The target was the Bola-like protein from Coemansia.

Target sequence: MAIRRVSDAPRSATDGERHIYNKLLQGLSPTKLAVTDSSGGCGSMYVVEVEAECFRNISRVKQTMMVNRLLKDELKEMHGMRVLCSVPPATKP

Starting binder sequence: HSKFRYYRTLLESIFQALREDDDPDADADDIEDLLQFLSELRDFIEKMEALLKKGGAGDDDEFTEEDIKQLEQYYNQFEEYIELRLRRLRQ

Co-folded model of the target and the binder:
Amino acid sequence: MAIRRVSDAPRSATDGERHIYNKLLQGLSPTKLAVTDSSGGCGSMYVVEVEAECFRNISRVKQTMMVNRLLKDELKEMHGMRVLCSVPPATKP
Amino acid sequence: HSKFRYYRTLLESIFQALREDDDPDADADDIEDLLQFLSELRDFIEKMEALLKKGGAGDDDEFTEEDIKQLEQYYNQFEEYIELRLRRLRQ
């Protein structure tokens, strides 16, 4: 199974998935990122899985708000977004 | 209605995250940040109510009294959630 680099959206992504993926990639510099249209391609429901260092030591409320704020224009067009935030494993220098 | 949809989606995302990751050790930080958010939401609701009294919402979005009531319902739901979690912290 080929693992996509975090810097590239999947080639099979819908326009909406690709757009959201690119905004989150640029805004959060995630170590893992997946964006899935869970509405069958209608663009009304998304699942976002994001692992980013910027989530370290902040609450789940703030982690979720960071994602939603980056996508504020897109949220106007959707009915829901499930956000799954995580923190990368600690690494040594 | 676009600001209403933004807040509705944001509020539901927050509820989902809190329900799916039920970690009592994080309750205090979650409650603190949620209270901060509720303060911002209350300020937004009050601004919209004031605009309606001045003869309508001629700002960036058209909104109705029903939209404001829906935001108030979410506000009350979050307050109830916070109270339940505060009671849990005391145990």

All structures and binding outcomes here were computed, and none was tested experimentally.

## Variant 1: I14L

Predicted affinity fell after I14L. In the binder's first helix, leucine touched the same target residues as isoleucine: Val61, Thr64 and Met65. However, binder Ser13 lost its hydrogen bond to the target's Met81 backbone, and binder Asp21 its salt bridge to Arg60. The different branching may have shifted the helix.

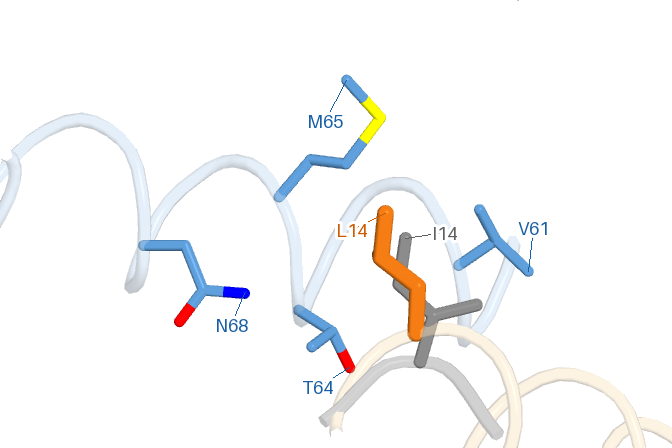
I14L beside target Val61, Thr64, Met65 and Asn68, with the old side chain gray, the new one orange and target residues blue. These views use one predicted model apiece and draw its polar contacts as dashes; some don't hold up in repeat predictions, and the text doesn't count them.

## Variant 2: L10E

Given L10E, the variant was expected to bind less well than the template, still the starting design. Leu10 had rested against target Met65 and Asn68, whereas glutamate kept only Asn68. A charge probably suited the nonpolar methionine poorly. Binder Ser13 switched its hydrogen bond to Asn68, and the Arg60 salt bridge was lost.

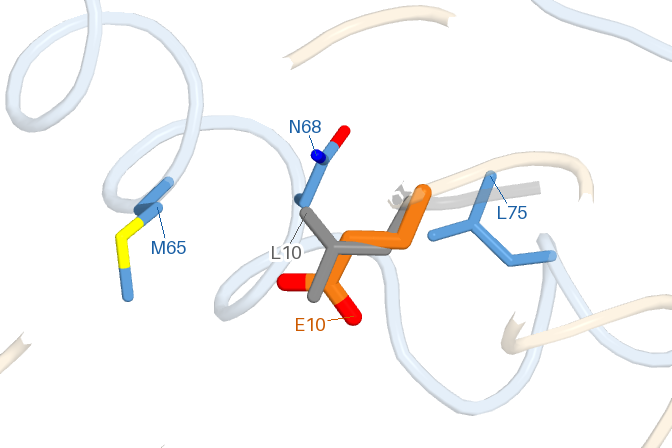
L10E with target Met65, Asn68 and Leu75.

## Variant 3: A26R

The A26R variant showed about the same predicted binding and was not kept. Ala26, in the second helix, had no stable target contact. Arginine reached target Arg60, but the like charges may have offset the added packing.

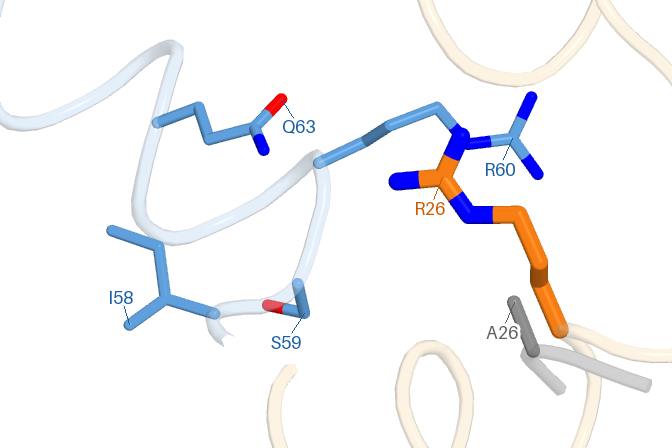
A26R near target Ile58, Ser59 and Arg60.

## Variant 4: D30A and L34V

Modelling D30A with L34V suggested far poorer binding. The binder's loop residue Asp30 had hydrogen-bonded to the target's Arg60 backbone and touched Val61, which Leu34 only grazed. Alanine cannot make that side-chain bond, but the variant could not be placed reliably on the target, so its contacts and each mutation's share remained unknown.

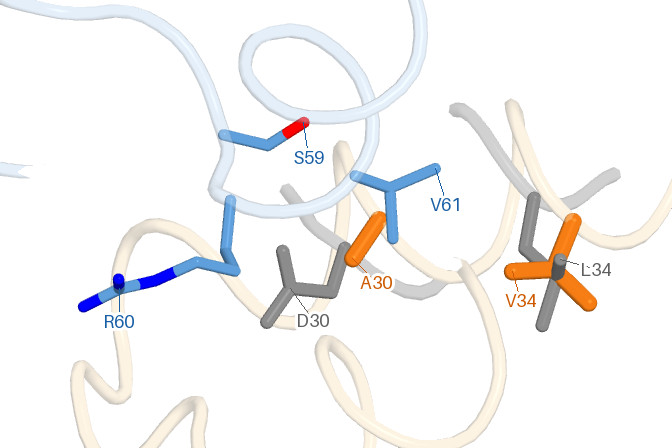
D30A and L34V with target Ser59, Arg60 and Val61.

## Variant 5: Q16E and D30N

The computed verdict on Q16E with D30N was essentially unchanged binding, and neither was kept. Binder Glu16 added a salt bridge to target Arg82, which glutamine had only touched. Asn30 preserved aspartate's bond to the Arg60 backbone and its Val61 contact, suggesting that this bond needed no charge.

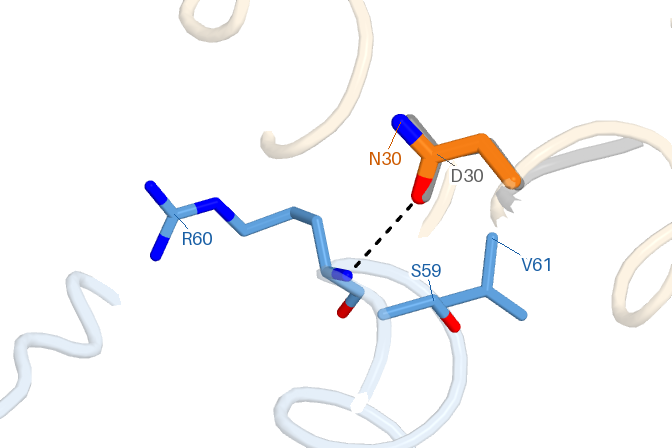
D30N with target Ser59, Arg60 and Val61.

## Variant 6: S2F and Y6F

In silico, S2F with Y6F lowered affinity. Phe2 lay against target Lys76, which serine had scarcely reached. Phe6 kept tyrosine's contacts with target Lys72 and Leu75 and added Asn68. These fuller contacts did not explain the decline.

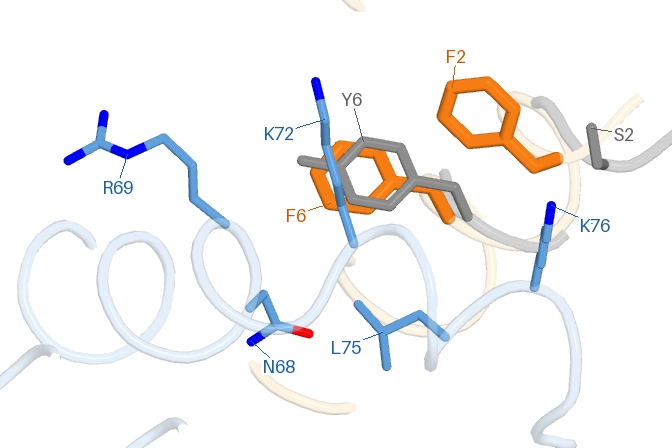
Y6F and S2F with target Asn68, Lys72, Leu75 and Lys76.

## Variant 7: L10A

Predicted affinity improved after L10A. Alanine gave up leucine's contact with target Met65 but still touched Asn68, and its backbone now hydrogen-bonded to that residue. Binder Ser13 also bonded to Asn68 instead of the Met81 backbone. The smaller side chain probably let the helix settle closer. This variant became the template.

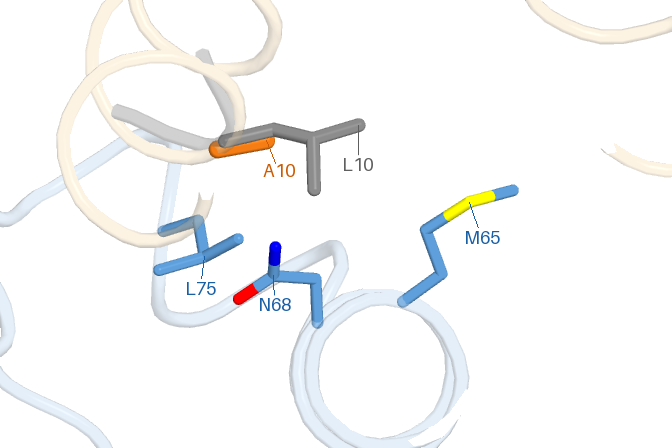
L10A with target Met65, Asn68 and Leu75.

## Variant 8: I14L and D25L

Given I14L and D25L, the variant was expected to fall short of the new template. Leu25 reached target Asn57, Ile58 and Ser59, where aspartate had made no lasting contact. Leu14, however, lost isoleucine's hold on target Val61. Binder Ala10 also left Asn68, and binder Glu20 lost its salt bridge to Arg82.

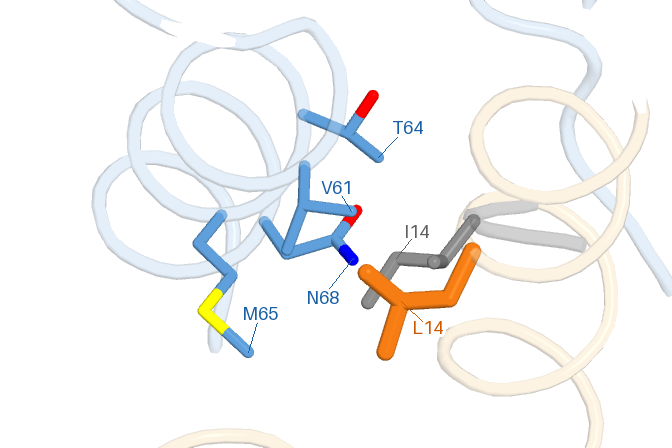
I14L with target Val61, Thr64, Met65 and Asn68.

## Variant 9: I14L

The variant with I14L alone showed reduced predicted binding. The same links to target Val61, Asn68 and Arg82 disappeared, so D25L was not needed to cause those losses. On both templates, isoleucine's shape seemed to seat the helix better than leucine's.

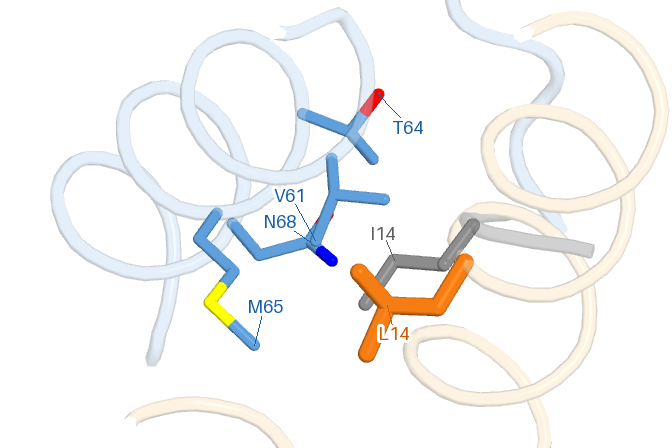
I14L alone against target Val61, Thr64, Met65 and Asn68.

## Variant 10: Y6L and D21F

Modelling Y6L with D21F suggested much poorer binding. Leu6 kept tyrosine's contacts with target Lys72 and Leu75 and added Lys76. Phe21 still touched target Arg60 but could not form aspartate's salt bridge, and binder Phe78 left Val61. Losing the charge pair or the tyrosine ring may have mattered, but the two were not separated.

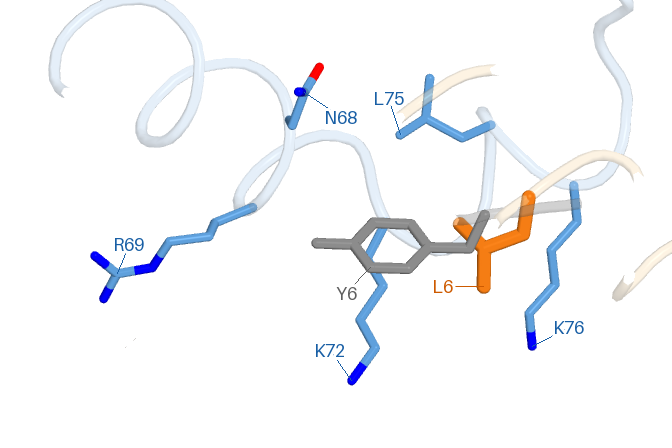
Y6L with target Lys72, Leu75 and Lys76.

## Variant 11: S2Y and R85Y

The computed verdict on S2Y with R85Y was weaker binding. Tyr2 touched target Lys76, as serine did in this template. Position 85, in the binder's fourth helix, had no persistent target contact before or after. The contacts offered no explanation.

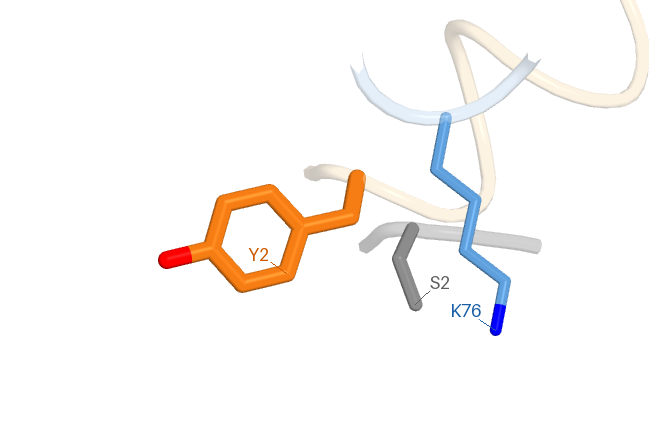
S2Y beside target Lys76.

## Variant 12: A10M

In silico, A10M reduced affinity. Methionine reached target Met65, as leucine once had, but the hydrogen bonds from the binder's position 10 backbone and Ser13 to Asn68 were lost, along with the Arg60 salt bridge. Bulk here again appeared to hold the helix away.

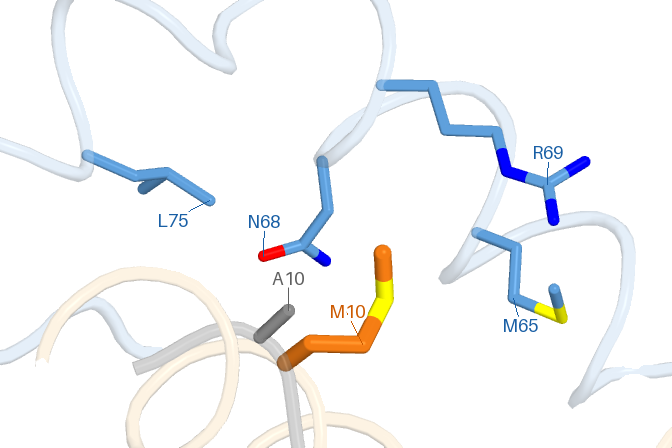
A10M with target Met65, Asn68 and Leu75.

## Variant 13: L18A and D25L

Predicted affinity rose after L18A with D25L. Ala18 kept little of leucine's contact with target Val61, and Leu25, like aspartate, made no steady contact. Instead, binder Ala17 settled against Arg60 and Val61, and the Glu20 backbone bonded to Arg60, although Asp21 lost its salt bridge. Trimming position 18 may have allowed a closer fit, but neither mutation was tried alone. Both entered the template.

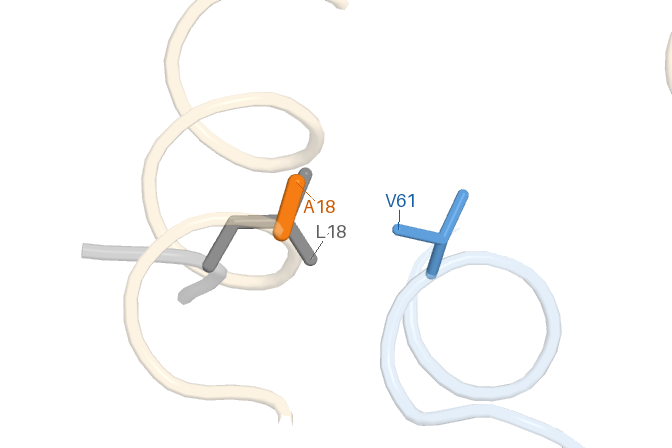
L18A beside target Val61.

## Variant 14: D27T

Given D27T, the variant was expected to bind more weakly than the template. Neither residue at this second-helix position held a contact with the target, so the contacts left the result unexplained.

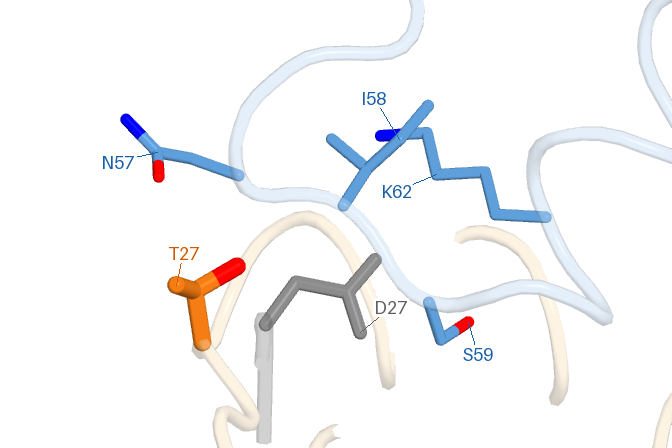
D27T with target Asn57, Ile58, Ser59 and Lys62.

## Variant 15: R5N and K69E

The variant with R5N and K69E showed roughly unchanged predicted binding and was set aside. Asn5 kept arginine's contact with target Lys76 and added hydrogen bonds to the Lys76 and Met78 backbones. Binder position 69 stayed clear of the target. Loss of the bond between binder Glu20 and Arg60 may have offset any gain.

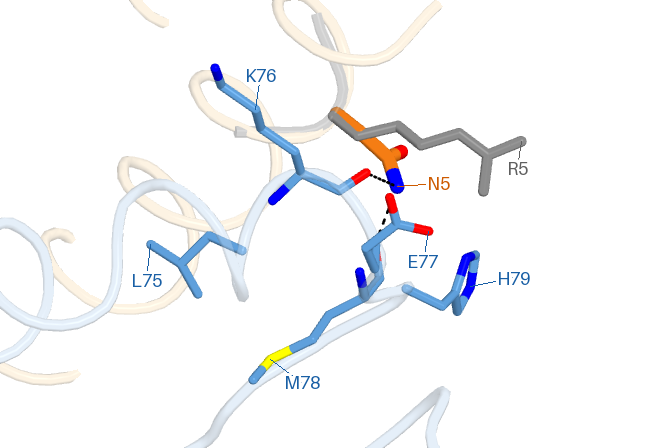
R5N with target Lys76, Glu77 and Met78.

## Variant 16: R5N and T9I

Modelling R5N with T9I suggested better binding. Asn5 again bonded to the target's Lys76 backbone, and Glu20 again lost its bond to Arg60. Thr9 had touched target Leu75 and Gly80 and bonded to the Met78 backbone. Isoleucine traded that bond for broader packing across Leu75, Met78, His79, Gly80 and Met81. Since the previous R5N pairing was neutral, this larger nonpolar side chain was the likelier cause, though it was not tested alone. Both mutations joined the template.

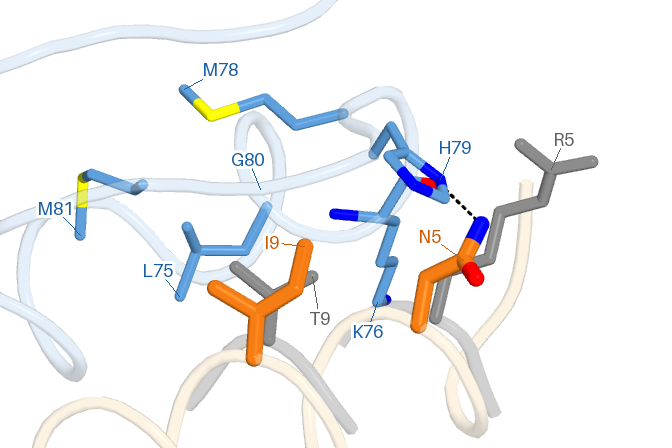
T9I and R5N with target Leu75, Lys76, Met78, His79, Gly80 and Met81.

## Variant 17: K3D and S13N

The computed verdict on K3D with S13N was little change in binding, and neither was kept. Asp3 formed a salt bridge with target Lys76, which lysine had only brushed. Asn13 kept serine's bond to Asn68 and added one to the Met81 backbone. The extra polar links may have only repaid the cost of shedding water.

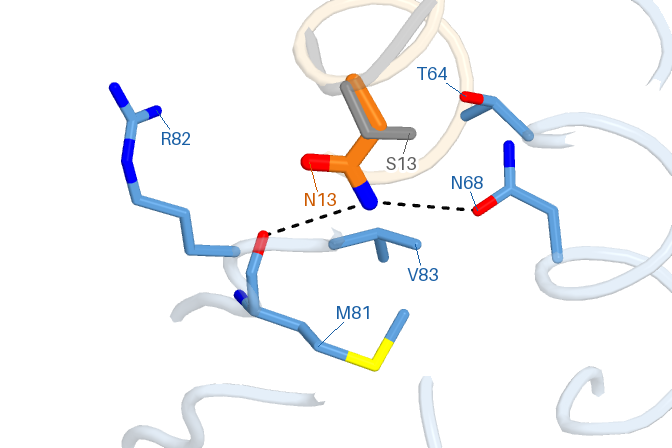
S13N with target Thr64, Asn68 and Met81.

## The final design and the target's preferences

Variant 16 was the best overall, carrying R5N, T9I, L10A, L18A and D25L. It was predicted to bind far better than the starting design, with a confidently modelled interface.

Final binder sequence: HSKFNYYRIALESIFQAAREDDDPLADADDIEDLLQFLSELRDFIEKMEALLKKGGAGDDDEFTEEDIKQLEQYYNQFEEYIELRLRRLRQ

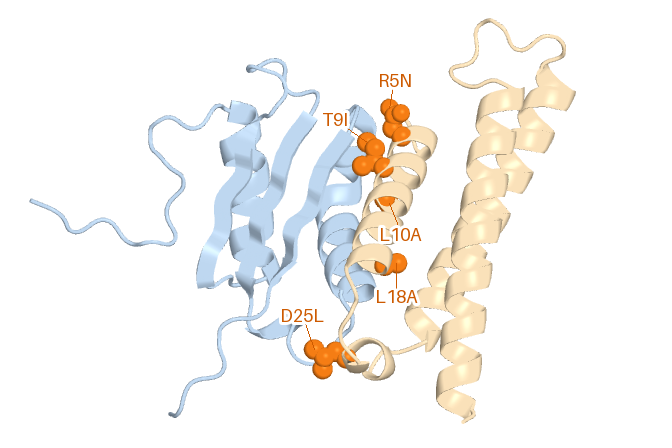
The final complex, with the target pale blue, the binder pale orange and side chains that differ from the start as orange spheres.

The predictions favored a closely fitted first helix. That meant alanine at binder position 10 and a hydrogen-bonding side chain at 13, both facing target Asn68, and isoleucine at 14 against Val61 and Met65. Isoleucine at 9, covering target Leu75 and Met78 through Met81, was favored together with Asn5, which bonded to the Lys76 backbone. Ala18, introduced with Leu25, accompanied a snug fit of binder Ala17 against Arg60 and Val61.

Around this core, binder Tyr6 lay on target Lys72 and Leu75, while Leu34 and Phe37 supplied nonpolar cover for Met65. Binder Asp21 bonded to the Arg60 backbone, and Asp30 and Asp33 met Lys62, the latter through a salt bridge.

The predictions disfavored large or charged residues at binder position 10, leucine at 14 and threonine at 27. Pairs that put an aromatic ring at 2, replaced Tyr6 or stripped the polar group from 21 or 30 also fared worse, though no single mutation could be blamed. Variants with added salt bridges to target Lys76 or Arg82 brought no net predicted gain.